# Reworking a minibinder against a RimJ/RimL acetyltransferase

The starting design was an 80-residue helical minibinder, set against a helix and the neighbouring loops and strands of a RimJ/RimL family N-acetyltransferase from Actinomycetes. Every structure and outcome here comes from computed predictions, and none was measured.

Target sequence: MTDWFDRPVLAGAHVRLEPLSLDHAEGLFAASADPGIWTWLRHRQPSTVDEMRAIVAGSLAAHAAGKTVPWVQVDAGSGEVAGTTSYHDVEATDRGLCIGGTWIGAKWRRTGVNTEAKLLLLDRAFGDLGAERVAWHTDHRNERSQRAIERLGAAREGVLRRHRLRPDGSFRDTVVYSIVAEEWPPARERLVSKLAR

Starting binder: SKDEKLLEVAIEIFKFLDEKNVENITLDALLKFIESAAKKYKMSPAEVASSMIVVLSYVGSPGSKILAKQLDEYKELISR

Here is the predicted structure of the unmutated complex.
Amino acid sequence: MTDWFDRPVLAGAHVRLEPLSLDHAEGLFAASADPGIWTWLRHRQPSTVDEMRAIVAGSLAAHAAGKTVPWVQVDAGSGEVAGTTSYHDVEATDRGLCIGGTWIGAKWRRTGVNTEAKLLLLDRAFGDLGAERVAWHTDHRNERSQRAIERLGAAREGVLRRHRLRPDGSFRDTVVYSIVAEEWPPARERLVSKLAR
Amino acid sequence: SKDEKLLEVAIEIFKFLDEKNVENITLDALLKFIESAAKKYKMSPAEVASSMIVVLSYVGSPGSKILAKQLDEYKELISR
């Protein structure tokens, strides 16, 4: 039985998904200099590598607590750290998980690194793990994230009203999307086609 | 090493927040934890406070956000 909390390296022609480690902190700090990356994330932007190191340690502690499964996106061509992405809300008995905690540096957003990272995570979820459902949760104000999820072919399931308190005291509504197992083969074909260019 | 201590402290903070239910933790209890952990791991209280703010931000509940803000305000006092 495959462990849904395991973090194997997932490698493709454009990206290598490595298990998050403290050695990635300098690369993650460099890749995340754009303040816009931090707008929708739970942590405020680190001002030093040591602050990024604390964020990485927190994510590793969350993994140890069974709350997240984090990888780093590494550009296969250059070896540069490009960003991070995770599984969370992992429910192995219900065969479901969410993908989130995801950002990628601006340099890589419209590249095969970004596209292939999504392919590798979804292939692992539906193929290796046998997931029936993969979901995304995003802030209703985060239109970029909503459009990116919709381009994957995910179905919009609805809105969790006043789901989370934001740091500024306002309440966020959370838009929920999903792909179910039988929808993945055609969605996969689109991602593979994008990479073949 | 510094990295090993940082990870161990973050794990201890997660355990503390889980055991106490973050919505019920007072600032005084949190500051006592920080002083104890700083001594145990040979870190400054400010370093432990920074790690606590990160883990509280990860938790993300209303109580954790209130505590993180309060701790930000006290961080300079405990960095001595």

The binder's first helix ran along the target helix, with L6, L7, A10, I11 and F14 covering the target from R53 to K67. From binder helix 3, V54 rested on target A54 and I55, while Y58 reached the target loop at R42 and H43. On binder helix 4, P62 and K65 met target L165, and D72 paired with target R44.

Each step mutated the working design, meaning the best one so far, and was compared with it.

## Step 1: L7A, Y58R and K65P

Binder L7 lay against target L60, Y58 against target R42, H43 and A62, and K65 hydrogen-bonded to the backbone of target L165. The takeaway for this trio: predicted binding deteriorated.

The alanine only grazed target L22, and the arginine shifted its packing to target G58 and S59. The proline touched target L165 and P167 but could not donate the lysine's hydrogen bond. Any of these changes may have contributed.

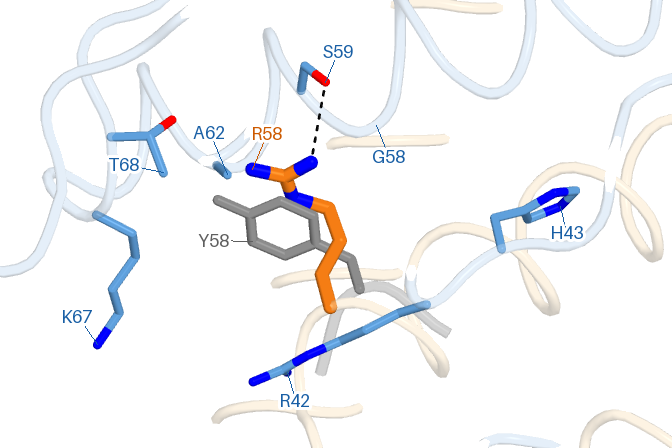
Y58R, with the old side chain in gray, the new one in orange and target residues including R42, H43, S59 and A62 in blue. Dashes in these pictures mark polar contacts in a single prediction; the discussion ignores those that don't recur across predictions.

## Step 2: L6M, L7Y and Y58H

This step revisited binder L7 and Y58 and added L6, which sat on target R53 and A57. With the three mutations introduced, the modelled complex was weaker.

The methionine met target D50 and R53 but left A57, and the new tyrosine stayed on target L60. The histidine hydrogen-bonded to target R42 but packed only against A62, so thinner coverage of the loop is one possible cause.

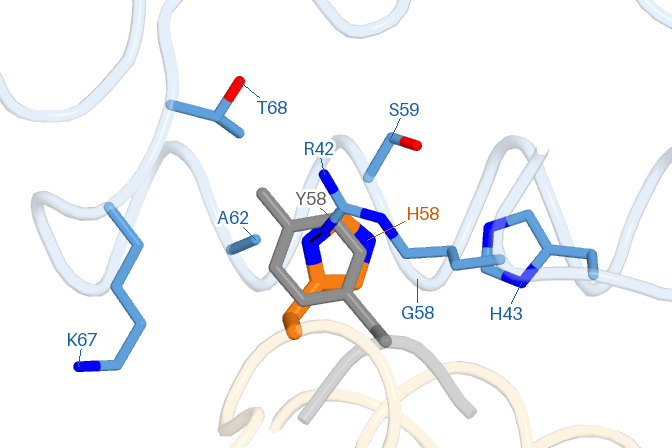
Y58H beside target R42, H43 and A62.

## Step 3: L7I, A10E and V54A

Binder L7 touched target L60, A10 faced target A57, and V54 covered target A54 and I55. On evaluation, these mutations hurt predicted binding.

The isoleucine spread across target L22, A57, L60 and A61. However, the glutamate hardly engaged, and the alanine had no lasting contact. Placing a charge beside a nonpolar patch while removing the valine's packing probably outweighed any gain.

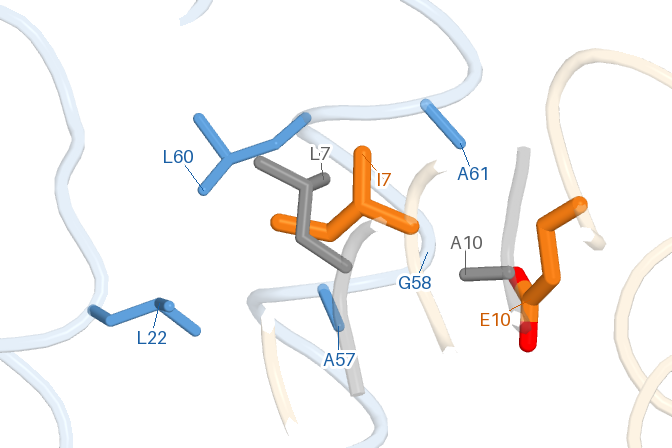
L7I and A10E with target L22, A57, G58, L60 and A61.

## Step 4: A10H, P62L and D72Y

Binder A10 and P62 rested on target A57 and L165, respectively, and D72 formed a salt bridge with target R44. For this variant, binding was expected to decrease relative to the working design.

The histidine hydrogen-bonded to the backbone of target A54, and the leucine stayed on target L165. The tyrosine leaned on target R44 without pairing with its charge, while binder Y58 lost its backbone hydrogen bond to target R42. Those polar losses may have mattered.

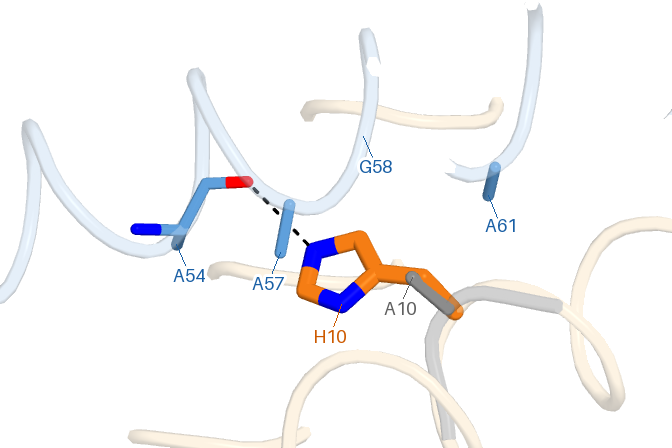
A10H near target A54, A57, G58 and A61.

## Step 5: V59M

Binder V59, on helix 3, had no consistent partner on the target. The expected effect of methionine on affinity: essentially none.

The longer side chain found no partner either, suggesting that this position lies outside the interface. The working design kept its valine.

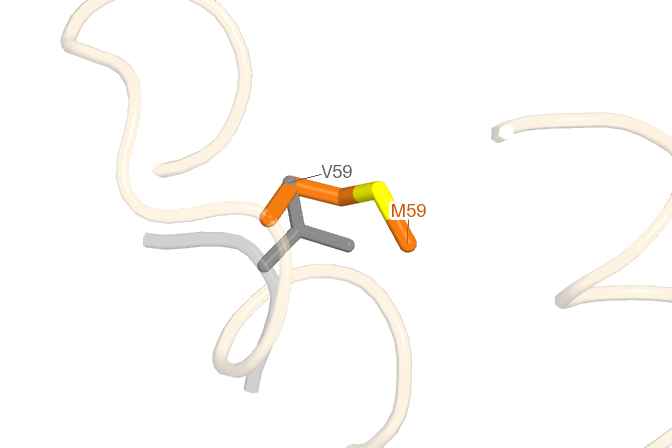
V59M, with no target residue near enough to draw.

## Step 6: A10V and S57D

Binder A10 sat on target A57, while S57 only brushed target R42 and H43. The upshot for the pair was poorer predicted binding.

The valine still touched target A57, and the aspartate gained a salt bridge with target R44. Yet binder L7 traded target L60 for A57, and binder F14 traded target A62 and K67 for G58. Helix 1 may have settled less favorably, though either mutation could be responsible.

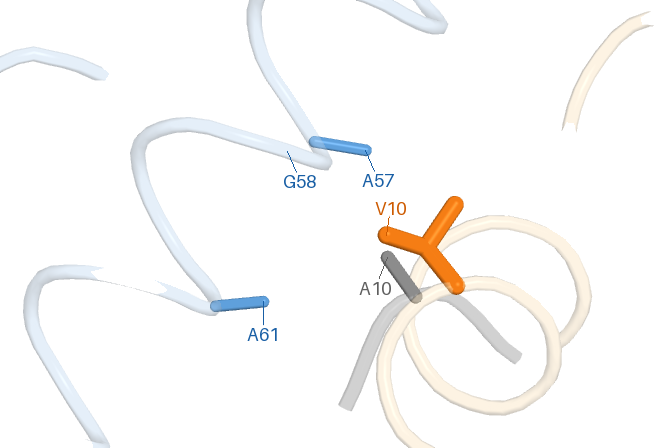
A10V facing target A57, G58 and A61.

## Step 7: I11L

Binder I11 packed against target A61. When leucine took its place, the complex was predicted to be about as tight as before.

Leucine, which is the same size, kept that contact. Binder A10 came off target A57 and Y58 lost its backbone bond to target R42, apparently at little cost. The mutation was not carried forward.

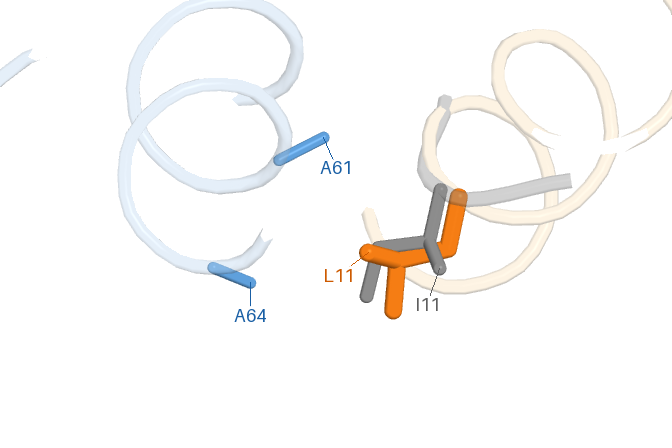
I11L next to target A61 and A64.

## Step 8: I11M

The same binder isoleucine, resting on target A61, next became methionine. In the computed comparison, this hurt binding.

The methionine reached target A64 as well as A61. New contacts appeared elsewhere, but binder D3 lost its salt bridge to target R53, and binder V54 left target A54. Since leucine was tolerated, methionine's extra length may have nudged the binder out of position.

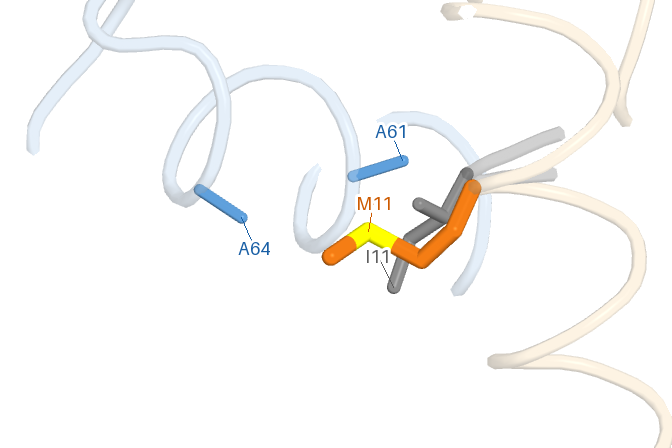
I11M next to target A61 and A64.

## Step 9: F14V and D72E

Binder F14 spanned target A61, A62 and K67, and D72 paired with target R44. With both replaced, binding was expected to stay roughly level with the working design.

The valine touched only target A61, and the glutamate held no stable contact. The contacts do not explain why these losses cost so little. Neither mutation was kept.

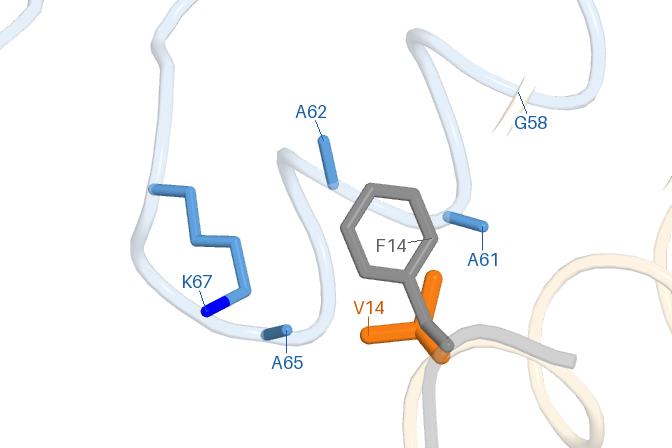
F14V with target A61, A62, A65 and K67.

## Step 10: D3E, L6R and F14Y

Binder D3 touched target L22 and paired with R53, L6 lay on target R53 and A57, and F14 covered target A61, A62 and K67. The predicted effect on affinity: strongly detrimental.

The glutamate preserved the salt bridge, the arginine added one with target D50, and the tyrosine exchanged target K67 for A65. These contacts hardly account for so large a drop, although packing an arginine against target R53 could bring charge repulsion.

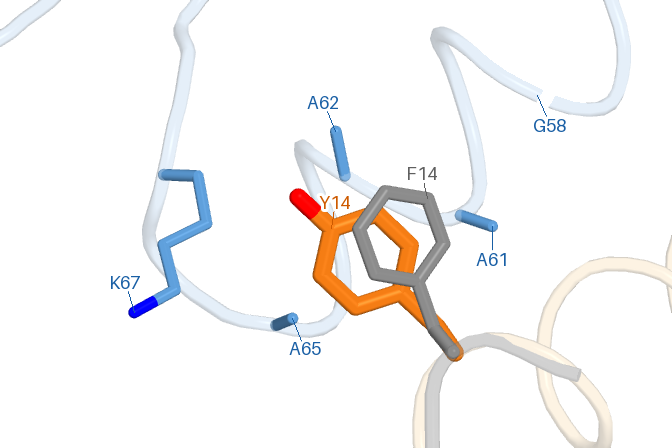
F14Y with target A61, A62, A65 and K67.

## Step 11: F14M and S50N

Binder F14, on target A61, A62 and K67, was changed along with S50, which had no regular target contact. The takeaway here: predicted binding improved, and both mutations entered the working design.

The methionine kept the ring's partners, while the asparagine remained off the interface. A flexible side chain may fit this end of the target helix more comfortably, but an indirect contribution from S50N cannot be excluded.

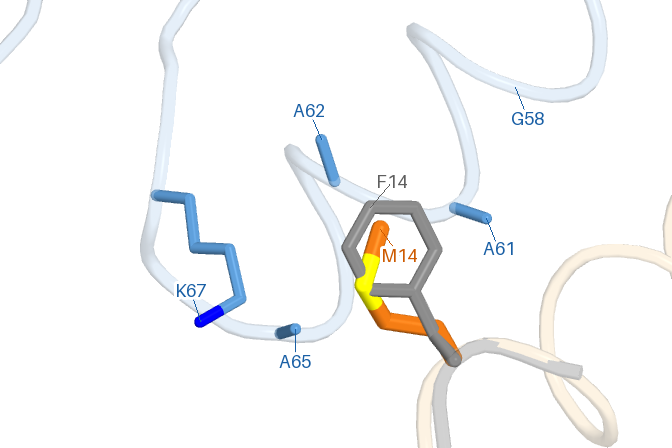
F14M with target A61, A62, A65 and K67.

## Step 12: A10I and V55L

Binder A10 faced target A57, and V55 just skimmed target G58. When both were enlarged, the modelled complex was far weaker.

The binder could no longer be placed reliably, so there were no new contacts to interpret. Crowding is a reasonable guess, since alanine and glycine let helices approach closely and leave little room for added bulk.

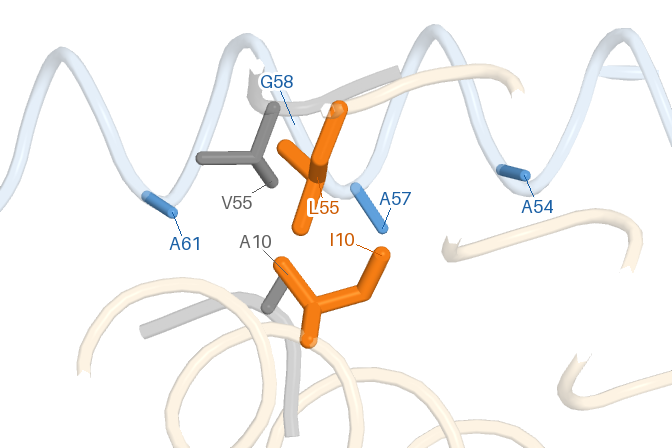
A10I and V55L with target A54, A57, G58 and A61.

## Step 13: L6Q

In the working design, binder L6 lay across target R53, A54 and A57. Glutamine was evaluated in its place and was predicted to hurt binding.

It retained only target R53. This lone mutation suggests that the two target alanines prefer leucine's branched, nonpolar tip. The earlier methionine and arginine variants fit that reading, though both carried other mutations.

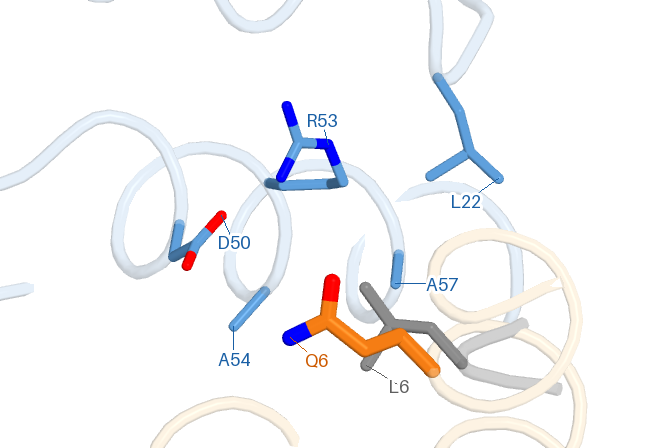
L6Q among target L22, D50, R53, A54 and A57.

## Step 14: A10T

Binder A10, still on target A57, was now changed on its own. With threonine there, binding was expected to increase, and this variant became the working design.

The threonine touched both target A57 and A61, and binder P62 regained a contact with target L165 lost in step 11. A modest increase in size may have filled spare room. Similarly sized valine had come with S57D, so it is unclear whether threonine's hydroxyl mattered.

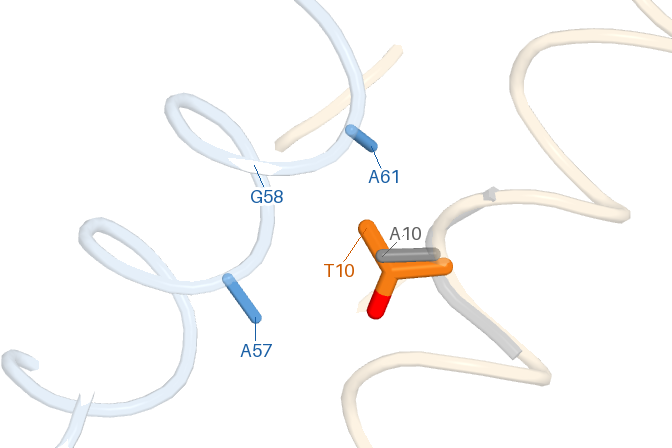
A10T facing target A57, G58 and A61.

## Step 15: S57M

By now, binder S57 packed against target R42 and made a backbone hydrogen bond to it. The expected effect of methionine on affinity: little or none.

The new side chain merely grazed target R42 and H43. Binder Y58 lost contacts while K65 regained its bond to the backbone of target L165, perhaps in compensation. The serine stayed.

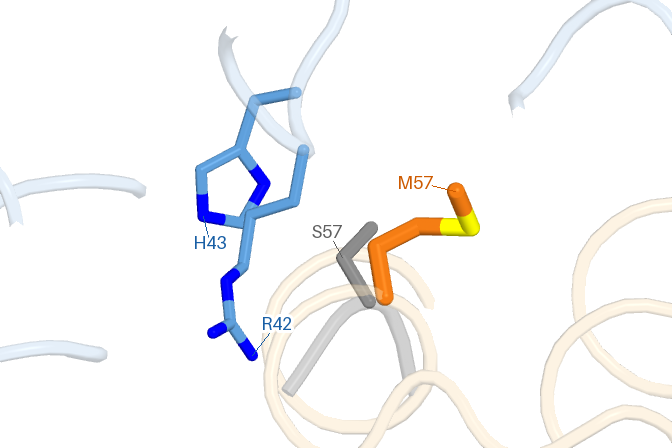
S57M beside target R42 and H43.

## Step 16: S57A and K75Y

Binder S57 contacted target R42, and K75 sat near the like charge of target R44. The verdict on this pair: predicted binding held steady.

The alanine settled on target H43, and the tyrosine found no lasting partner. Any relief from repulsion may have been offset by binder Y58 losing contacts with target H43, G58 and S59. Neither mutation was adopted.

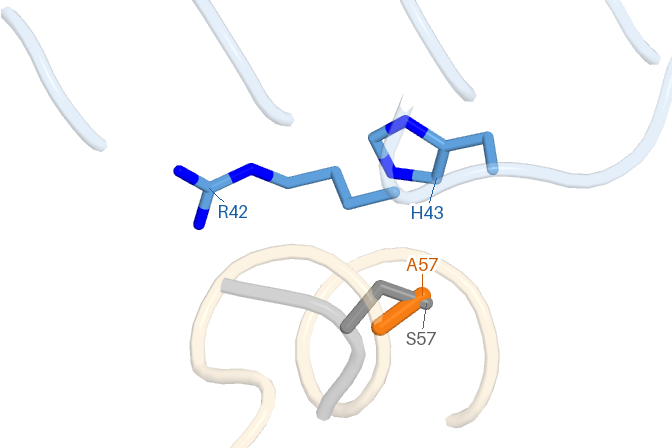
S57A beside target R42 and H43.

## Step 17: V54I, P62I and K65D

Binder V54 covered target A54 and I55, P62 touched target L165, and K65 lay on target L165 and P167. When these mutations were introduced, the predicted complex was tighter, and all three were kept.

Binder I54 added target H43 to the valine's contacts, and I62 reached target H163, R164 and F171. Binder D65 formed salt bridges with target R42 and R164, plus a hydrogen bond to the backbone of L165. An acid plausibly suits these arginines better than lysine did, but its share cannot be separated from the added packing.

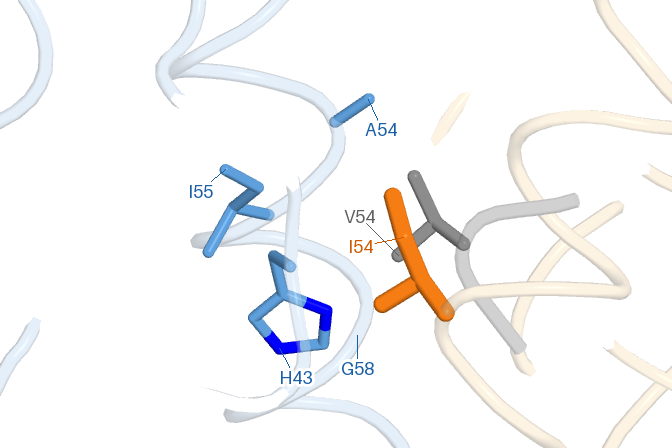
V54I with target H43, A54, I55 and G58.

## The resulting design

The best design came from step 17 and carried A10T, F14M, S50N, V54I, P62I and K65D. Its predicted binding was far better than the starting design's, and its interface was modelled with confidence.

Final binder: SKDEKLLEVTIEIMKFLDEKNVENITLDALLKFIESAAKKYKMSPAEVANSMIIVLSYVGSIGSDILAKQLDEYKELISR

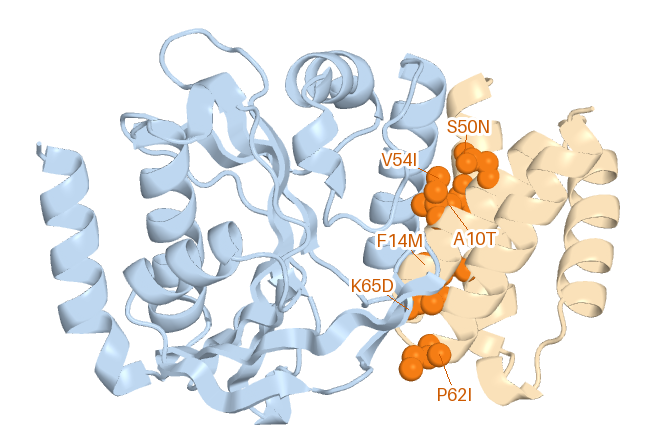
The whole final complex, with the target in pale blue, the binder in pale orange and side chains that differ from the start as orange spheres.

## What this target wants from a binder

Along the target's alanine-rich helix, the predictions favor closely fitted, mostly nonpolar side chains: leucine at binder position 6, threonine at 10, isoleucine or leucine at 11, methionine at 14 and isoleucine at 54. Tyrosine at binder position 58 covered target G58, S59 and A62, and both variants that replaced it fared worse, albeit with other mutations present.

Around that patch, the predictions favor isoleucine at binder position 62, against the target strands, and acids facing the target's basic residues. In the final model, binder D65 paired with target R42 and R164, D3 with target R53, and D18 with target K67. Binder D72 paired with target R44, though that bridge appeared dispensable. Of the retained mutations, only A10T was tested alone.

The predictions argue against glutamine at binder position 6 and methionine at 11. More tentatively, they disfavor charge or bulk at 10, especially alongside a larger residue at 55, as well as arginine at 6 and alanine at 54. New salt bridges also appeared in variants with weaker predicted binding, so charge pairing seems most useful when the close fit along the target helix is preserved.